Mutations in a nanobody designed against a helix-turn-helix protein

The target was a helix-turn-helix domain-containing protein from Nocardiopsaceae.

Target sequence: MRATAQLDPSGAAPDKTSLRQRSASQLWSVHETAAYLCVPEKTLYRWRYMETGPPSHRVGRYVRYVPDEVHAWVLQQP

Starting nanobody, numbered sequentially along its chain: QVQLVESGGGLVQAGGSLRLSCAASGRTSSISEMGWFRRAPGKEREFVATIIIDLDLDFYTDSVKGRFTISRDHAKNTVSLQMNSLRPEDTAVYYCAARRGVGNFKYEENIDYWGQGTRVTVSA

Here is the predicted structure of the unmutated complex.
Amino acid sequence: MRATAQLDPSGAAPDKTSLRQRSASQLWSVHETAAYLCVPEKTLYRWRYMETGPPSHRVGRYVRYVPDEVHAWVLQQP
Amino acid sequence: QVQLVESGGGLVQAGGSLRLSCAASGRTSSISEMGWFRRAPGKEREFVATIIIDLDLDFYTDSVKGRFTISRDHAKNTVSLQMNSLRPEDTAVYYCAARRGVGNFKYEENIDYWGQGTRVTVSA
Repeated sequence: MRATAQLDPSGAAPDKTSLRQRSASQLWSVHETAAYLCVPEKTLYRWRYMETGPPSHRVGRYVRYVPDEVHAWVLQQP
Repeated sequence: QVQLVESGGGLVQAGGSLRLSCAASGRTSSISEMGWFRRAPGKEREFVATIIIDLDLDFYTDSVKGRFTISRDHAKNTVSLQMNSLRPEDTAVYYCAARRGVGNFKYEENIDYWGQGTRVTVSA
């Protein structure tokens, strides 16, 4: 397995395109989605209860988010 | 496999208070959420309140917000509903409900276990 990007000596963050591609290739947990949106996990649970916020999916006993759906939801916010 | 037993129902005057309890027994480790529904005479059963067990996160139907409080007993397996400022329209049979997994609790089709109900009557 080869790393797709090299960090420069200053420790600069990876570029947005690489992070977006990795995120789009897997489902996100409540934790990962909350971190991405910079909100507490309780906010995602409240939004699910209120049937608002980004789309979520039931996968077995777990809540999962599709990154592209979360991104699209963000772009629709005022 | 999971048994739910309600207690605390009864007759109370309007403006009064009542505390319902629900004890869960059996294989309770899979329960993710517990709460209450009610059925008033001539009406469909409706959601009242719920608590997500591991998060202590509670939700209420609008008509009871600020008057009812759901809480989890420290002994676990027990959930209580404190009902204050009771009104005649709160008269109903109250059902304890529990579910596994992550379906939205406010829809009764997502409930896996039901108690038998406890009657609450609020007189004018």

All structures and effects on binding were computed predictions, presumably reasonable but never measured.

The predicted affinity conferred by S30R/G103A/K106A trailed that of the starting nanobody, the first template (the best design so far). The variant added a positive charge to CDR1, removed one from CDR3 and replaced a flexible glycine there. Neither design could be placed reliably on the target, so no contact explained the decline.

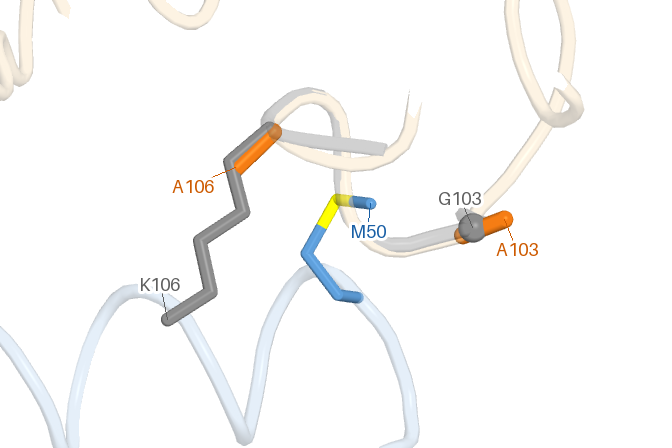
K106A and G103A beside target M50, with the old binder laid onto the new pose; old side chains are gray, new ones orange and target residues blue. Each close-up shows one of several predicted models, with close polar atoms joined by dashes; only those that persist from model to model count as bonds in the text.

With S30Y/G103T/Y107T, modelled engagement with the target faded. CDR1 gained an aromatic ring and CDR3 lost one while acquiring two threonines, but the binding mode stayed uncertain.

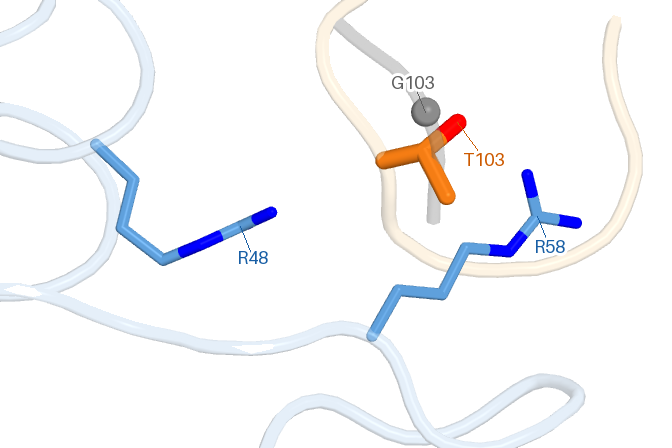
G103T with target R48 and R58.

L55G/L57M/Y107K was compared with the template, and its predicted binding was judged worse. Two CDR2 leucines gave way to more flexible residues and a CDR3 tyrosine to lysine, without yielding a dependable complex.

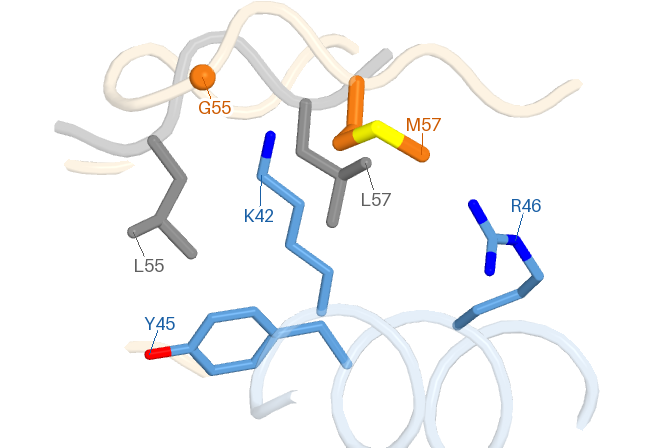
L57M and L55G with target K42, Y45 and R46.

Variant S30W/G103Y behaved in the prediction as a compromised binder. Large rings in CDR1 and CDR3 offered more surface to bury, yet no clear interface emerged.

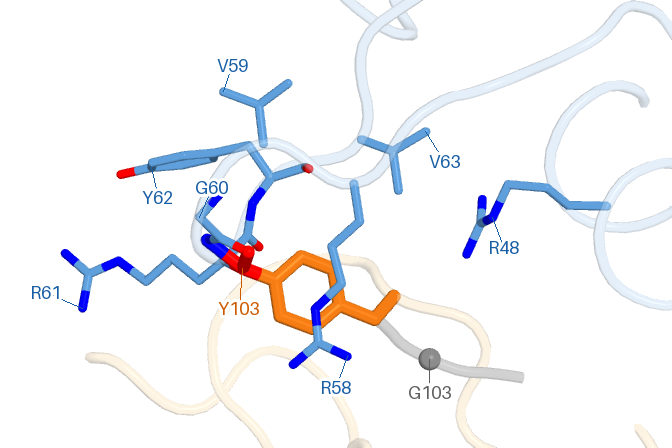
G103Y with target R48 and R58 through V63.

The computed affinity of K106L fell below the template's. Exchanging this CDR3 charge for a hydrophobic side chain left the nanobody's placement unresolved.

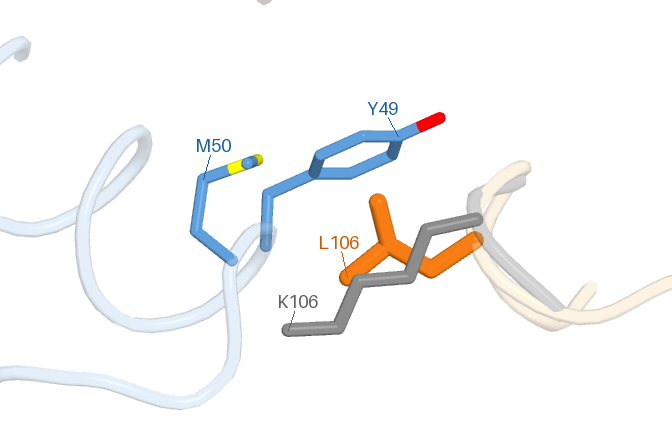
K106L with target Y49 and M50, the old binder laid onto the new pose.

V102T was expected to weaken engagement. Threonine kept the branched shape of this CDR3 valine while introducing a hydroxyl, but no partner for it could be identified with confidence.

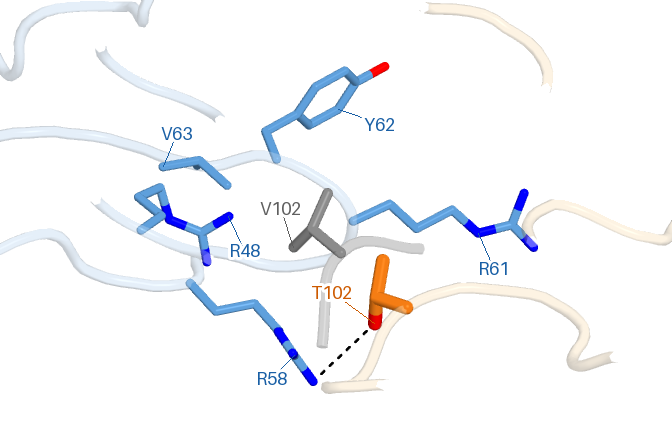
V102T with target R48, R58 and R61 through V63.

Set against the template, L57Y/F59S/K106N was judged worse in predicted binding. It shifted an aromatic ring along CDR2 and neutralized the CDR3 lysine. The complex was again too uncertain to interpret.

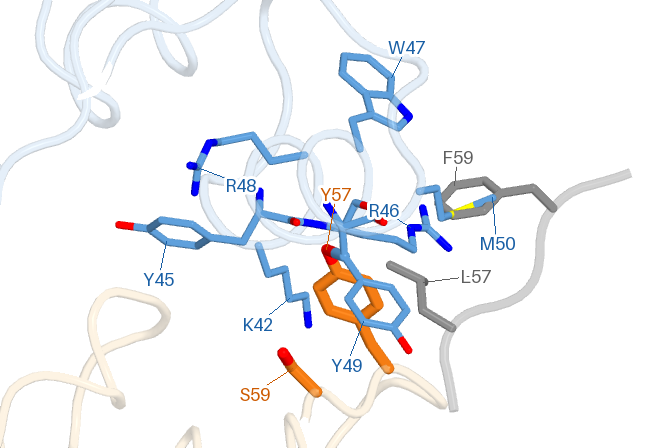
L57Y and F59S with target K42 and Y45 through M50.

Variant D54S/N104L/K106A was modelled as a poorer binder. Removing a charge each from CDR2 and CDR3 and adding a CDR3 leucine established no trustworthy orientation. The starting sequence remained the template.

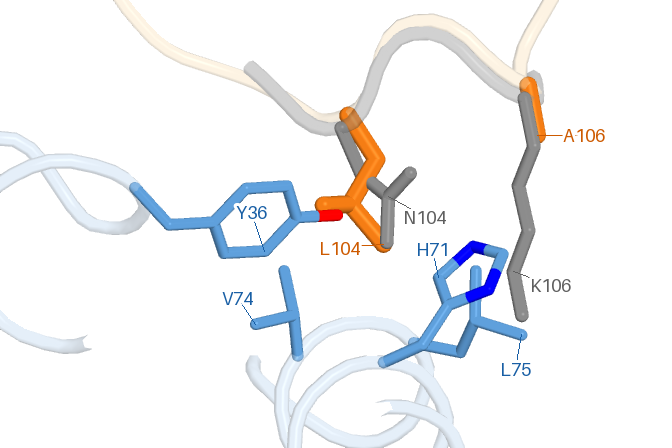
N104L and K106A with target Y36, H71, V74 and L75, the old binder laid onto the new pose.

The predicted affinity conferred by V102D/N104L exceeded the template's, and CDR3 now occupied a defined site. Binder D102 lay against target V30, Y62 and V63, formed a salt bridge with target R64 and hydrogen-bonded to the backbone of V63. Its own backbone bonded to target R48 and to the backbone of target R61. Binder L104 rested against R48 and Y49 on a target helix.

A carboxylate that can meet both an arginine and a backbone amide plausibly anchored the loop, with leucine covering the nonpolar parts of the neighboring helical side chains. Neither mutation was tested alone, and both entered the template.

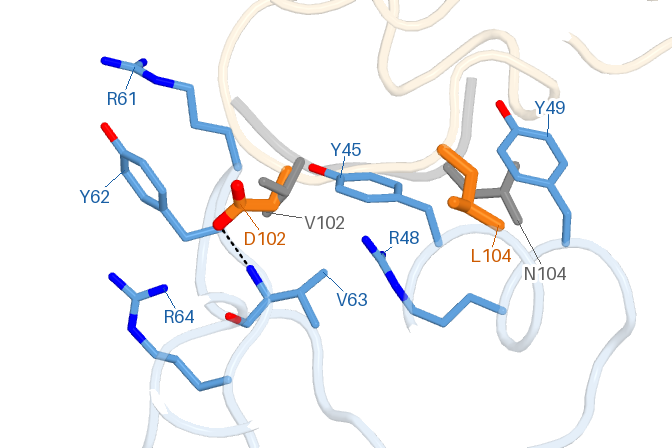
V102D and N104L with target Y45, R48, Y49 and R61 through R64, the old binder laid onto the new pose.

With I53L/D58T/F105I, modelled engagement intensified. CDR2 positions 53 and 58 had no persistent contact before or after. In CDR3, the backbone hydrogen bond from F105 to target Y49 disappeared with isoleucine, while binder Y107 gained a hydrogen bond to E51 in a target loop. CDR3 may have settled more favorably, though no single mutation could be credited. All three were carried forward.

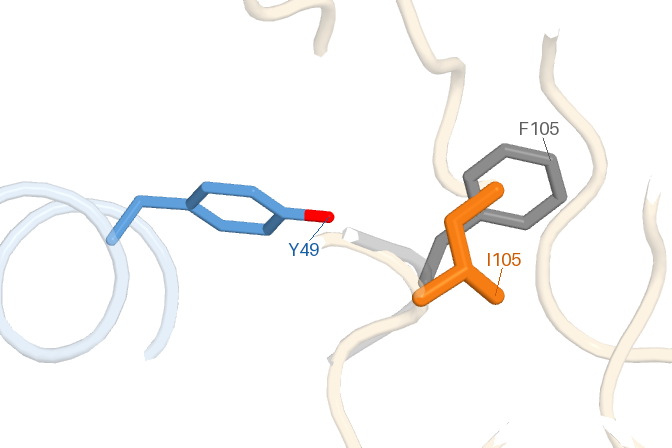
F105I with target Y49.

D102T/L104Y/K106G was compared with this new template, and its predicted binding was judged far worse. The variant replaced the aspartate paired with target R64, the leucine lying against target Y45, R48 and Y49, and a lysine that contacted target Y49, bonded to its backbone and paired with target E51. No reliable placement survived, probably because several supports were disturbed together.

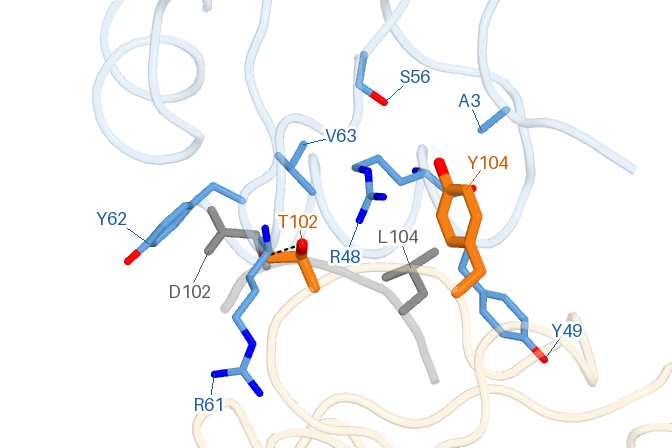
D102T and L104Y with target R48, Y49 and R61 through V63.

Variant R100G/G103A/K106A behaved as a weaker binder in the prediction. Binder R100 had leaned against target R61 despite their like charges, whereas glycine only grazed it. Binder A103 preserved the backbone bond to R61, and A106 still touched target Y49 but lost the bond to its backbone and the salt bridge to target E51. These losses apparently outweighed any relief of repulsion and a new contact between binder D102 and target Y45.

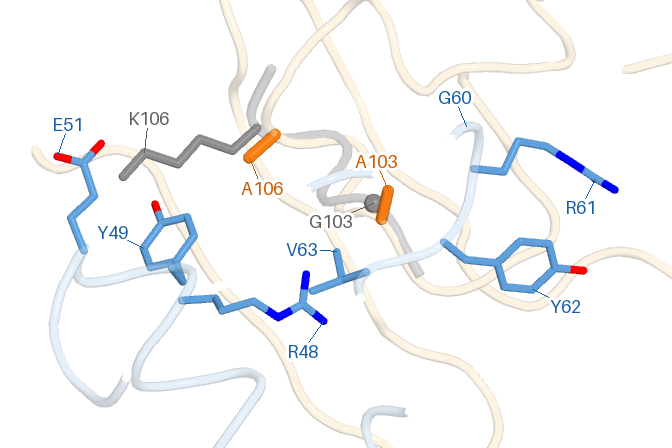
G103A and K106A with target R48, Y49, E51 and G60 through V63.

The computed affinity of I111V surpassed the template's. Neither side chain at this CDR3 position made lasting contact with the target, but binder L57 and F59 in CDR2 gained contacts with target Y45. The smaller residue may have acted indirectly, letting those hydrophobic groups settle against the tyrosine ring. The mutation was retained.

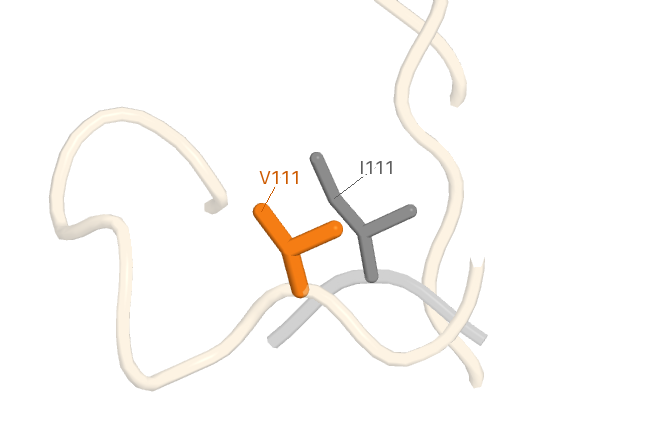
I111V, with no target residue close enough to be drawn.

With L104W/E109F, predicted engagement faded sharply. Tryptophan met target R48 and Y49 as leucine had, and CDR3 position 109 remained at the fringe of target R58. Binder R99 even gained contact with target R61 and a hydrogen bond to its backbone. The contacts did not explain the loss, though excess bulk at 104 or removal of a negative charge near an arginine-rich surface might have contributed.

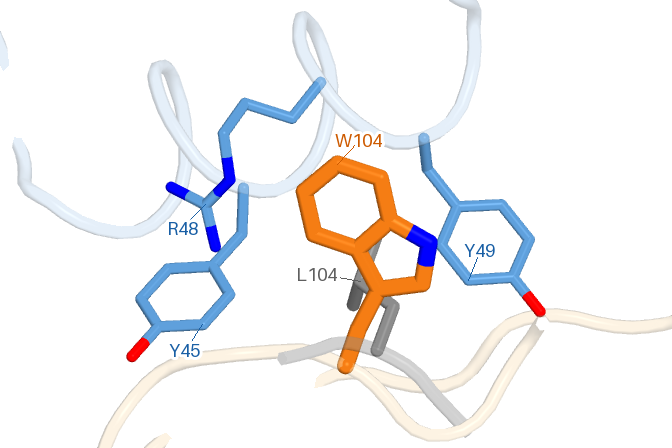
L104W with target Y45, R48 and Y49.

Against the template, R100Y/G101E/E109V was judged much worse in modelled binding. Binder E101 lay against target R61 and Y62, which glycine had only brushed, but Y100 largely gave up the arginine's contact with R61. Position 109 still scarcely reached target R58. Binder R99 gained a hydrogen bond to the R61 backbone while binder D102 lost its own, suggesting that the anchoring segment had shifted.

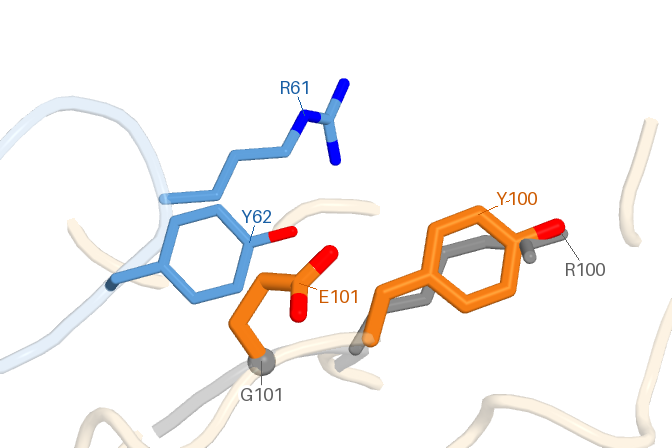
G101E and R100Y with target R61 and Y62.

Variant D102F behaved as a severely compromised binder in the prediction and could no longer be positioned with confidence. Phenylalanine could supply neither the salt bridge to target R64 nor the side-chain hydrogen bond to target V63, and its ring was probably too large for the site.

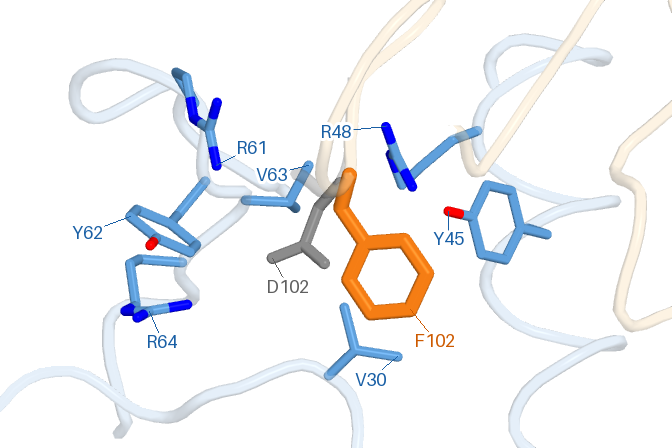
D102F with target V30, Y45, R48 and R61 through R64.

The predicted affinity conferred by D102T fell far below the template's. Threonine preserved the hydrogen bonds to target R48, R61 and V63, but lost the salt bridge to R64 and the close fit against V30, Y62 and V63. Binder L57 also parted from target R46, while binder R99 engaged R61. Hydrogen bonding alone thus seemed insufficient at 102 without aspartate's charge and fit.

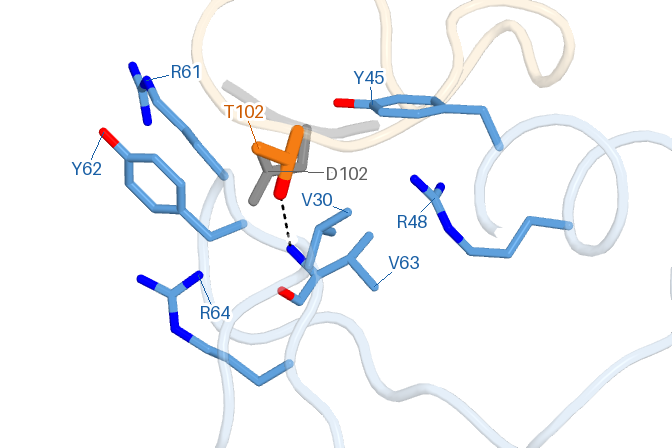
D102T with target V30, Y45, R48 and R61 through R64.

G103P was expected to diminish engagement. Proline, which has no amide hydrogen, lost glycine's backbone bond with target R61, instead touching target Y45 and bonding through its backbone to target R48. Binder D102 lost its bond to R48, and binder L104 and L57 separated from target Y49 and R46, respectively. The rigid ring probably reshaped the loop, and new contacts from binder R99 to R61 did not compensate.

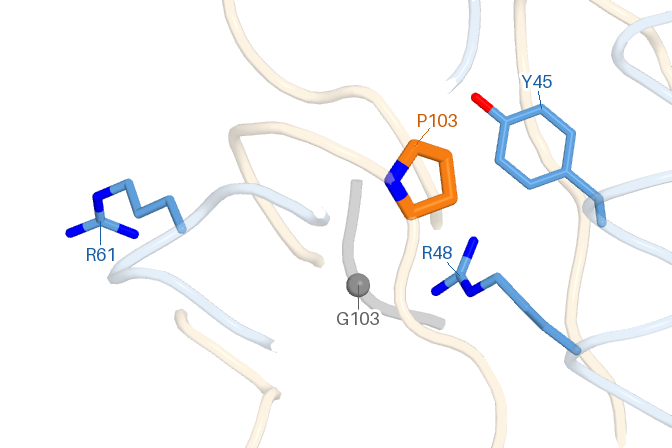
G103P with target Y45, R48 and R61.

R100E/K106Q was compared with the template, and its computed binding was judged worse. Binder E100 stayed against target R61 and added a salt bridge to it, while Q106 kept the lysine's contact with target Y49 and the hydrogen bond to its backbone. These contacts left the decline unexplained, and neither mutation could be blamed alone.

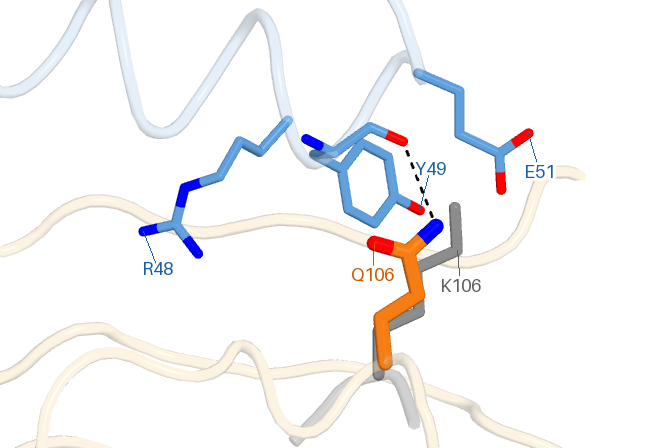
K106Q with target R48, Y49 and E51.

The best design overall was I53L/D58T/V102D/N104L/F105I/I111V. Its predicted binding was far better than that of the starting nanobody, and its interface was modelled with moderate confidence.

Final sequence: QVQLVESGGGLVQAGGSLRLSCAASGRTSSISEMGWFRRAPGKEREFVATIILDLDLTFYTDSVKGRFTISRDHAKNTVSLQMNSLRPEDTAVYYCAARRGDGLIKYEENVDYWGQGTRVTVSA

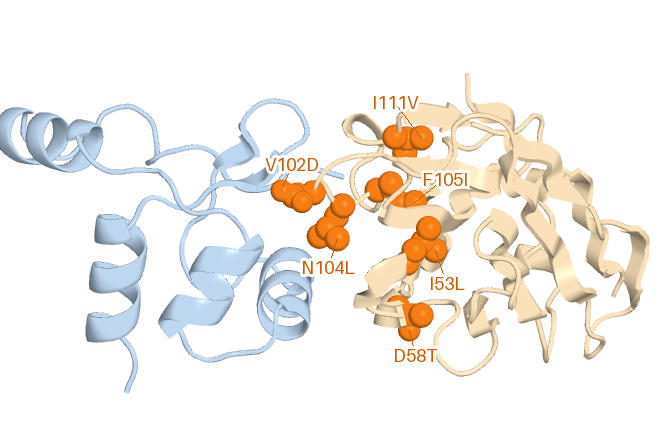
The final complex, with the target pale blue, the binder pale orange and side chains that differ from the start as orange spheres.

The predictions favored a binder anchored through CDR3, above all by an aspartate at 102 that paired with target R64 and bonded to the backbone of target V63. They favored glycine beside it at 103, bonded to the backbone of target R61, and a medium-sized hydrophobic residue, leucine, at 104 against target R48 and Y49. Binder R100 against target R61 and K106 against target Y49 also belonged to the preferred arrangement, although the evidence for 100, 104 and 106 at this site came from combined mutations. Binder Y107 and N110 added hydrogen bonds to target E51 and R58, respectively.

In the favored model, binder F47 in the framework and I52, L55, L57 and F59 in CDR2 formed a hydrophobic cover over the target's helical K42, Y45, R46 and Y49, apparently helped indirectly by valine at 111. The predictions disfavored threonine or phenylalanine at 102, proline at 103, and combinations that put an aromatic ring at 104 or a hydrophobic residue in place of E109. Extra contacts with target R61, even a salt bridge, did not by themselves signal better predicted binding.